# Nanobody mutations at the interface with NblA

The target is phycobilisome degradation protein NblA from Cyanobacteriota.

Target sequence: MMKTQTLLPQFTIAELVFQVYHSGLLTPTHRQQLKTALLNDCLTEEDQTAINRLLHAVRRGWLKVVD

Starting nanobody, numbered sequentially along the chain: DVQLVESGGGLVQAGGSLRVSCAASGRTISTYAIGWFRQAPGKEREFVAAIFWRSGRTYYADSVKGRFTISRDSAKNTVYLQMNSLKPEDTAVYYCAAENPYGGYAPGLERFADYWGQGTQVTVSS

Modelled complex:
């Protein structure tokens, strides 16, 4: 498989939120992956909804943000 | 809609290995994370491992990381869990599950999968 860009995320948003919810932890790696996805402006409506739910869970204290 | 059938459970001594399989049939599973949960007697069901069908990426619970390997055979619509260095605390019924990865819930609550298998018993003796 030929790669023409190296800025694409390693995970989809679906994969990222799955991992965060099952661990309960939002790590620096997760935050960088999210930043990359947001900067690429390739998010579907379903992705945007999932990100908003994740941010809500962070505000509620349901997830631990780790250094 | 999706049917999940586990096989390969059994009795094994501590330090041993066992492979369980989950055959999926019915509608396409390409948008799901297919994986394993386990439940020991008197305990809550817990996440073990999953593979994202389309990407092939894997995710493991900390308690099994380094000992268990999940894989898939796309031609057979089958997921495998290779369990090495088994410990008595790995004794449980192992359930195959298909989860929509976009399914949100509060951390610390039991995660709901869209589809579940019937379970296969794994017993690790000391």
């Amino acid at each position: 498989m030929m790669k023409t860009q190296t800025l694409l995320p390693q995970f989809t948003i679906a994969e990222l939120v799955f991992q965060v919810y099952h661990s309960g932890l939002l790590t620096p790696t997760h935050r960088q992956q999210l930043k990359t996805a947001l900067l690429n402006d390739c998010l579907t409506e379903e992705d945007q909804t999932a990100i908003n739910r994740l941010l809500h869970a962070v505000r509620r204290g349901w997830l631990k943000v780790v250094d | 809609d999706v049917q999940l059938v586990e096989s390969g459970g059994g009795l094994v001594q501590a330090g041993g290995s066992l492979r369980v399989s989950c055959a999926a049939s019915g509608r396409t599973i390409s948008t799901y994370a297919i994986g394993w949960f386990r439940q020991a007697p008197g305990k809550e069901r817990e996440f073990v491992a999953a593979i994202f069908w389309r990407s092939g990426r894997t995710y493991y619970a900390d308690s099994v990381k380094g000992r268990f390997t999940i894989s898939r055979d796309s031609a057979k619509n089958t997921v495998y869990l290779q369990m090495n260095s088994l410990k008595p605390e790995d004794t449980a019924v192992y359930y195959c599950a298909a989860e929509n990865p976009y399914g949100g819930y509060a951390p610390g609550l039991e995660r709901f999968a869209d589809y579940w298998g019937q379970g296969t018993q794994v017993t690790v003796s000391s």

All binding outcomes here are computed from the interfaces of predicted structures, and neither outcomes nor structures are measured.

## Candidate 1: A33S, E99D, P107V

Together, A33S, E99D and P107V are predicted to destabilize the complex severely relative to the starting design, which serves as the reference until a candidate improves on it. In the reference, binder A33 and E99 rest against target F18, E99 hydrogen-bonds to target H22, and P107 meets target W62. The candidate cannot be placed reliably, so no single mutation can be blamed.

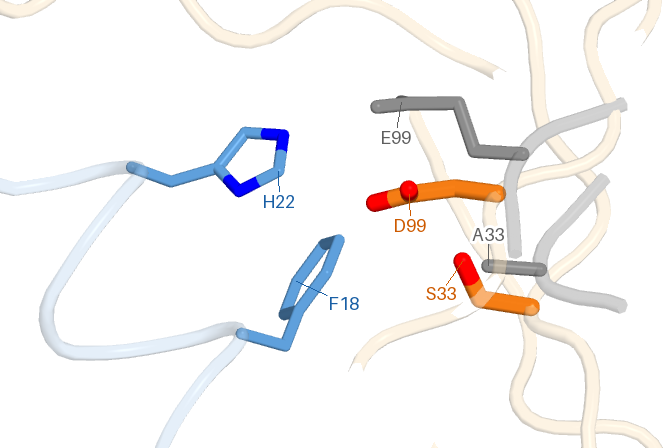
Binder E99D and A33S are shown with old side chains in gray, new ones in orange and target F18 and H22 in blue. Each close-up shows one of several predicted models, with close polar atoms joined by dashes; the text counts only contacts that most of the models share.

## Candidate 2: S55A, Y59F, Y105F

With S55A, Y59F and Y105F, the modelled interaction gets weaker. Each mutation removes a hydroxyl. Binder A55 cannot make the serine's hydrogen bond to target E15, while F59 adds target H22 and S23 to its contacts, and F105 spreads from target Y21 across a largely hydrophobic patch. The lost bond may outweigh this broader contact, although the effects are not separated.

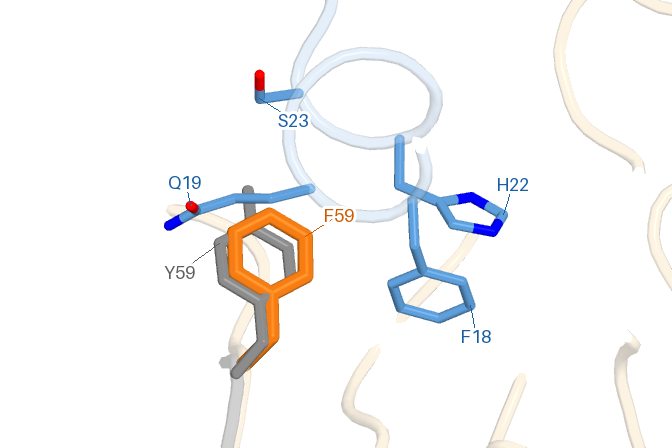
Binder Y59F is shown with target F18, Q19, H22 and S23.

## Candidate 3: E99N

E99N alone is predicted to be strongly deleterious. The binder's CDR3 glutamate contacts target F18 and hydrogen-bonds to target H22, whereas the asparagine variant has no dependable placement. A shorter polar side chain may be unable to support the starting pose.

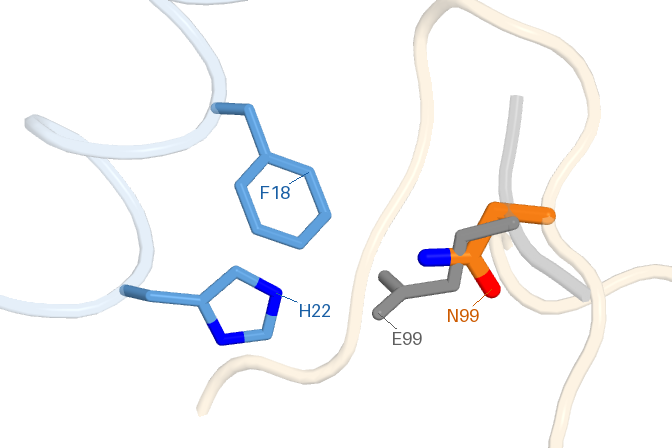
Binder E99N is overlaid on the reference pose beside target F18 and H22.

## Candidate 4: F52Y, P101F, A106M

Combining F52Y, P101F and A106M makes the modelled interaction much weaker. In the reference, binder F52 lies against target E15 and F18, P101 against target A14 and F18, and A106 against target W62. All three replacements are larger, so crowding is plausible, but the pose is too uncertain to confirm it.

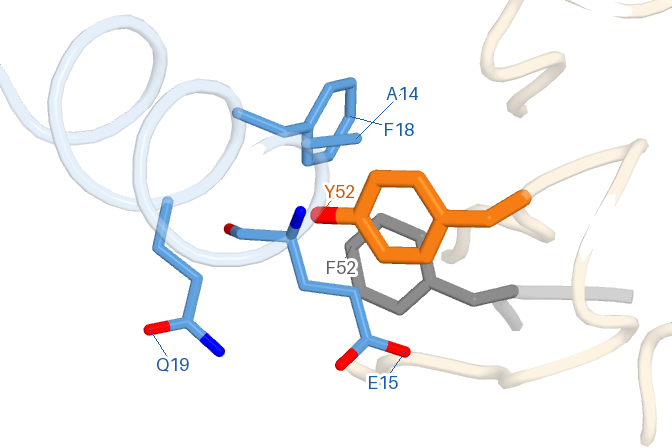
Binder F52Y is shown with target A14, E15, F18 and Q19.

## Candidate 5: A50M, P107I, R111T

A50M, P107I and R111T are predicted to destabilize the complex greatly. Methionine adds bulk where binder A50 meets target F18, isoleucine replaces a rigid proline beside target W62, and threonine replaces an arginine that hydrogen-bonds to target H22. No reliable arrangement emerges to distinguish these possible costs.

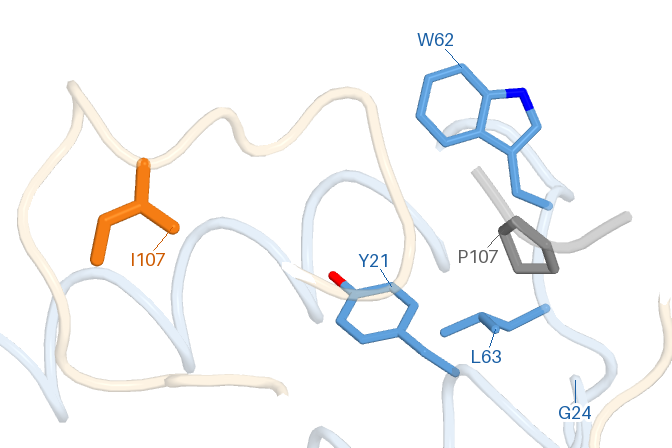
Binder P107I is overlaid on the reference pose with target Y21, G24, W62 and L63.

## Candidate 6: Y59L, P101E, P107T

The set Y59L, P101E and P107T is predicted to be highly deleterious. It removes the binder's aromatic ring beside target F18 and Q19, along with the prolines contacting target A14, F18 and W62. A looser CDR3 or a charge near nonpolar surface could be responsible, but the new contacts are unresolved.

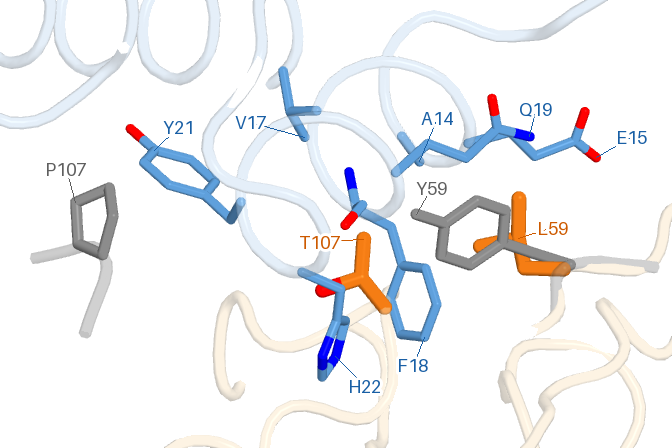
Binder Y59L and P107T are overlaid on the reference pose with target residues including F18, Q19, Y21 and H22.

## Candidate 7: Y59R, Y105S, A106G

The modelled interaction gets far weaker with Y59R, Y105S and A106G. Binder Y59 originally contacts target F18 and Q19, while Y105 and A106 meet target Y21 and W62, respectively. The candidate finds no convincing pose, perhaps because it offers these target rings less nonpolar surface.

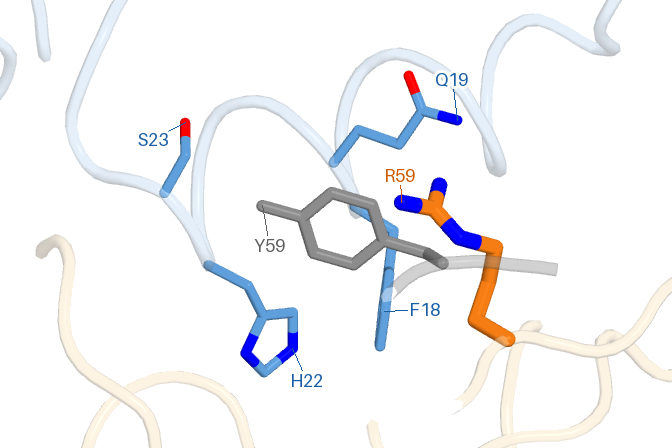
Binder Y59R is shown with target F18, Q19, H22 and S23.

## Candidate 8: S55T

S55T is predicted to stabilize the complex, and this candidate becomes the reference. In the binder's CDR2, threonine keeps the hydrogen bond to target E15 and also nestles against that residue. Elsewhere, binder R57 gains a hydrogen bond to the target P9 backbone, and binder Y105 reaches target W62. The extra methyl group probably improves the fit while preserving the hydroxyl's role.

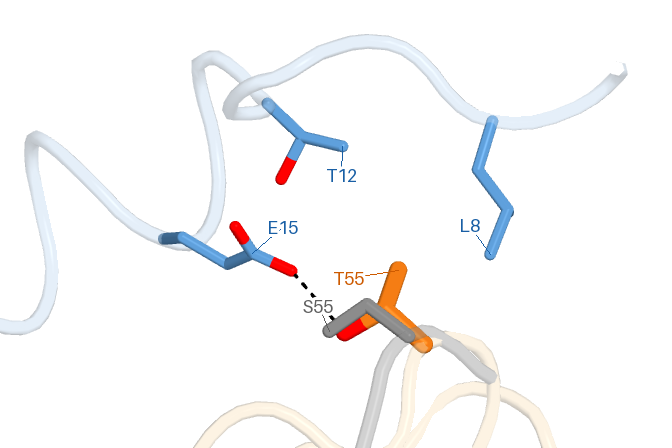
Binder S55T is shown with target L8, T12 and E15.

## Candidate 9: F52W

Added to the new reference, F52W is predicted to be strongly deleterious. Binder F52 sits against target E15 and F18, but the tryptophan variant cannot be positioned with confidence. The larger ring may not fit while the surrounding binder residues stay as they are.

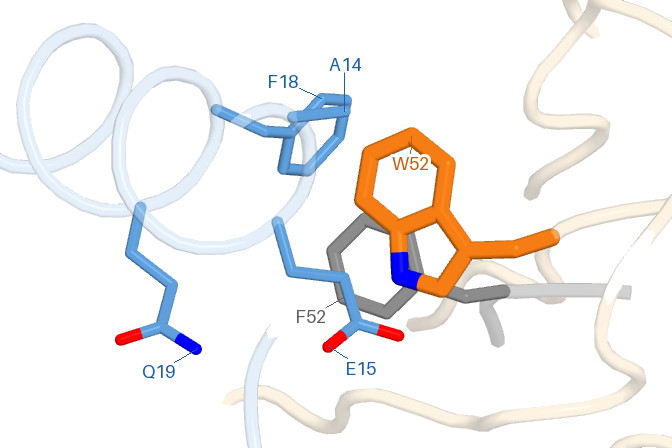
Binder F52W is shown with target A14, E15, F18 and Q19.

## Candidate 10: A50P, T55Y, P107H

A50P, T55Y and P107H weaken the modelled interaction sharply. Binder P50 and H107 retain contact with target F18 and W62, respectively. Binder Y55, however, trades the hydrogen bond to target E15 for contacts with target L8, P9 and T12, and binder Y59 loses target F18. These losses may contribute, though no mutation is isolated.

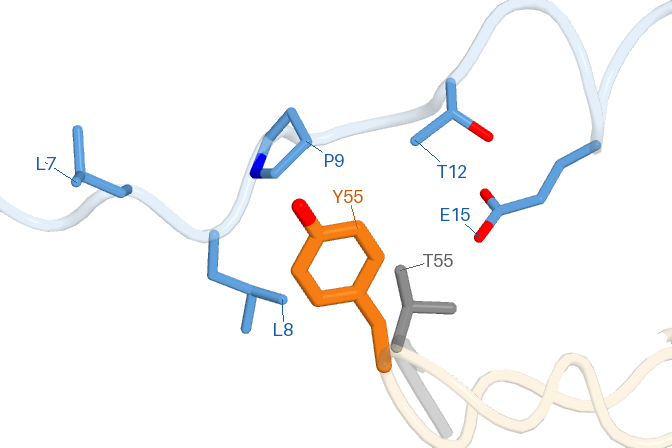
Binder T55Y is shown with target L7, L8, P9, T12 and E15.

## Candidate 11: Y102R

Y102R is predicted to destabilize the complex. Binder Y102 fits against target A14, E46, D47 and A50 and hydrogen-bonds to D47. Arginine keeps most of these contacts and forms salt bridges with both acidic residues. Charge pairing apparently does not make up for the ring's fit and its hydrogen bond, possibly because burying charges means shedding their water.

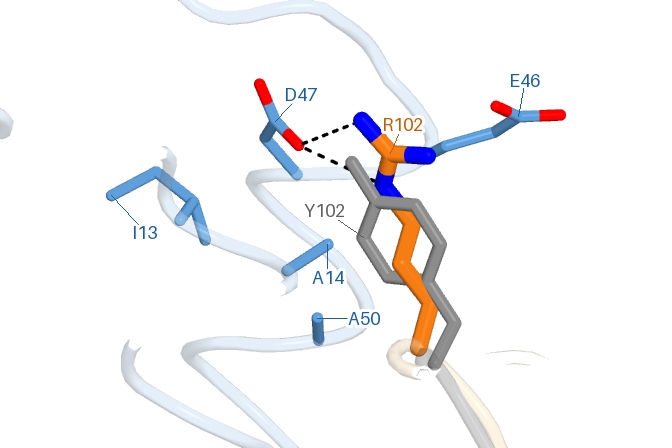
Binder Y102R is shown with target I13, A14, E46, D47 and A50.

## Candidate 12: F52W, E99L, G103R

With F52W, E99L and G103R, the modelled interaction gets stronger, and all three join S55T in the reference. The pose shifts. Binder W52 contacts target A14 as well as E15 and F18, L99 gives up the hydrogen bond to target H22 and only grazes F18, and R103 just brushes target R53.

Elsewhere, binder Y32 gains target A14, and binder Y59 forms a hydrogen bond to target E15 as T55 loses its own. Binder A33 and F37 part from target F18 and H22, respectively. Since F52W alone is predicted to be deleterious, the gain appears to depend on its companions, perhaps through a pose that accommodates tryptophan.

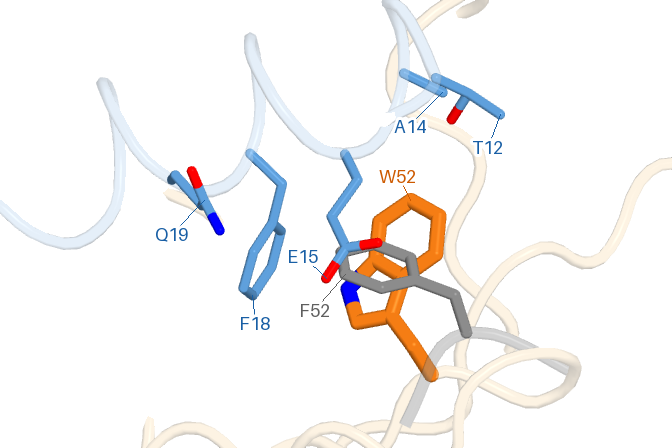
Binder F52W is shown with target T12, A14, E15, F18 and Q19.

## Candidate 13: Y59F

Against this reference, Y59F is predicted to destabilize the complex severely. Binder F59 still contacts target F18, Q19 and H22 but lacks the tyrosine's hydrogen bonds to target E15 and Q19. Binder T55 regains its bond to E15, while binder Y32 and F112 lose target A14 and V17, respectively. The hydroxyl therefore seems to hold the shifted pose in place.

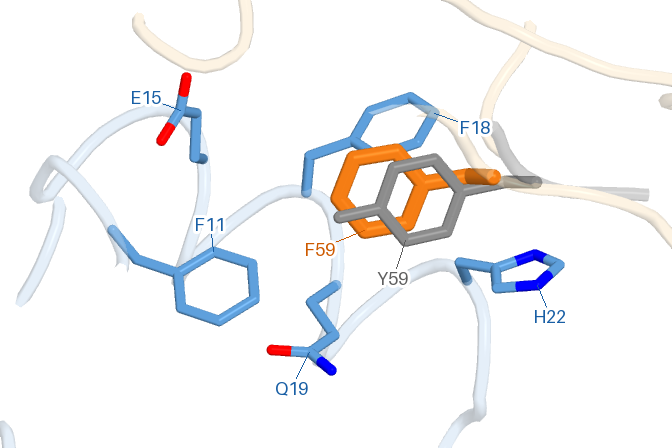
Binder Y59F is shown with target F11, E15, F18, Q19 and H22.

## Candidate 14: R57N, L109H, F112V

R57N, L109H and F112V are predicted to be highly deleterious together. In the reference, binder R57 forms a salt bridge with target E15, and binder L109 and F112 between them cover target V17, F18, Y21 and H22. The candidate yields no trustworthy pose. Polar or smaller replacements may spoil that hydrophobic cover, though the lost charge could also contribute.

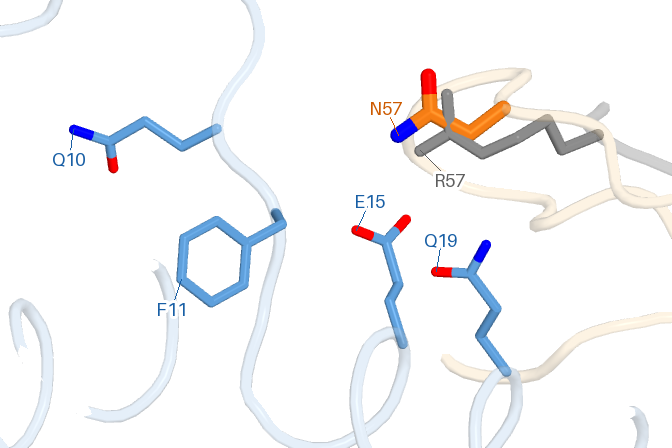
Binder R57N is shown with target Q10, F11, E15 and Q19.

## Candidate 15: I34M, N100D, Y105D

The combination I34M, N100D and Y105D is predicted to be neutral, leaving the reference in place. Binder positions 34 and 100 make no persistent target contact before or after. Aspartate at 105 loses the tyrosine's contacts with target R53, H56 and W62, including a hydrogen bond to H56. A new backbone hydrogen bond from binder G104 to target R53 may compensate.

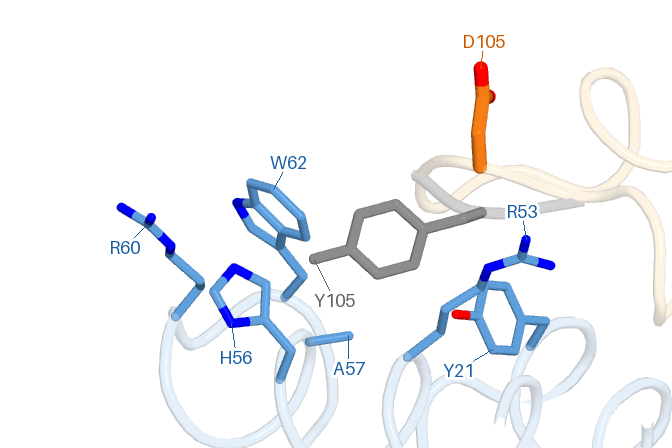
Binder Y105D is shown with target Y21, R53, H56, A57, R60 and W62.

## Candidate 16: R54S, R57T, Y105D

R54S, R57T and Y105D leave the modelled interaction about the same and are not carried forward. Binder S54 loses only glancing contacts with target L8 and T12, while T57 gives up the salt bridge to target E15. Binder D105 again disengages as G104 bonds to target R53. The salt bridge thus appears dispensable in this combination.

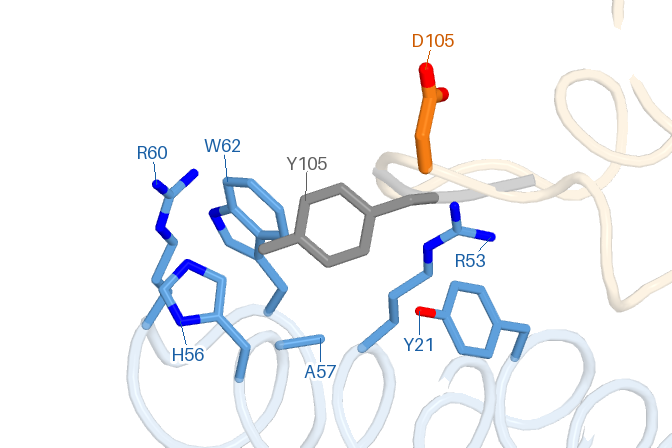
Binder Y105D appears with target residues including R53, H56 and W62.

## Candidate 17: Y105D

On its own, Y105D is predicted to be neutral, and the reference keeps tyrosine. The ring's contacts with target R53, H56 and W62 shrink to a light touch on R53, and the binder G104 backbone bond to R53 appears again. This suggests that the tyrosine either contributes little or is offset by that bond.

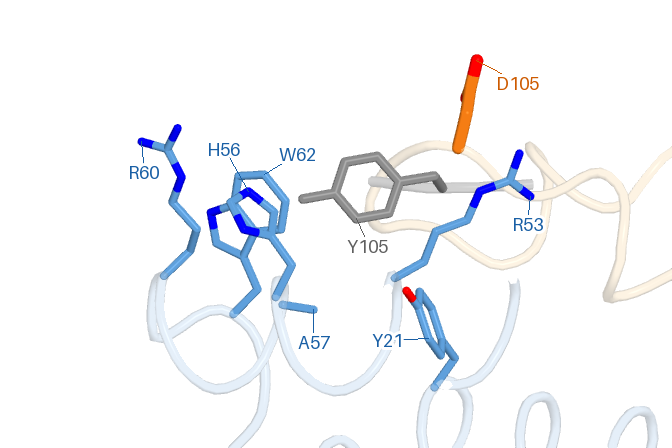
Binder Y105D is drawn beside target Y21, R53, H56, A57, R60 and W62.

## Final design: F52W, S55T, E99L, G103R

Candidate 12 is the best design overall. Its modelled interaction is much stronger than that of the starting nanobody, although confidence in the predicted interface is moderate.

Final sequence: DVQLVESGGGLVQAGGSLRVSCAASGRTISTYAIGWFRQAPGKEREFVAAIWWRTGRTYYADSVKGRFTISRDSAKNTVYLQMNSLKPEDTAVYYCAALNPYRGYAPGLERFADYWGQGTQVTVSS

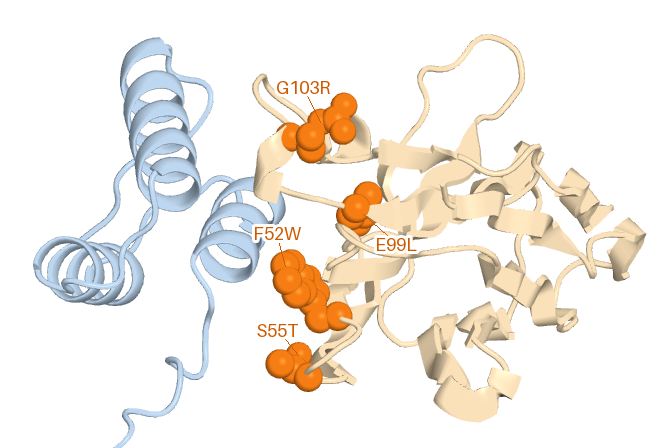
The final complex shows the target in pale blue, the binder in pale orange and the side chains changed by F52W, S55T, E99L and G103R as orange spheres.

## What the predictions favor

The predictions favor nonpolar cover over the target helix bearing A14, V17, F18, Y21 and H22. Binder F47, A50, W52, P101, L109 and F112 supply much of it, although their individual contributions are mostly untested. Tryptophan at 52 is favored only in the company of E99L and G103R.

Two binder tyrosines have the clearest support. Y59 appears to need its hydroxyl for target E15 and Q19, and Y102 suits the site around target D47 better than arginine does. Threonine is preferred to serine at binder position 55, at least before the pose shifts. Binder Y105 is replaceable by aspartate, and R54 and R57 tolerate small polar residues alongside that change.

The predictions disfavor stripping the hydroxyl from binder Y59, exchanging Y102 for a positive charge, placing asparagine at 99 or enlarging position 52 in isolation. Every combination replacing binder A50, P101, A106, P107, L109 or F112 is also predicted to be strongly deleterious, so these nonpolar residues are best retained.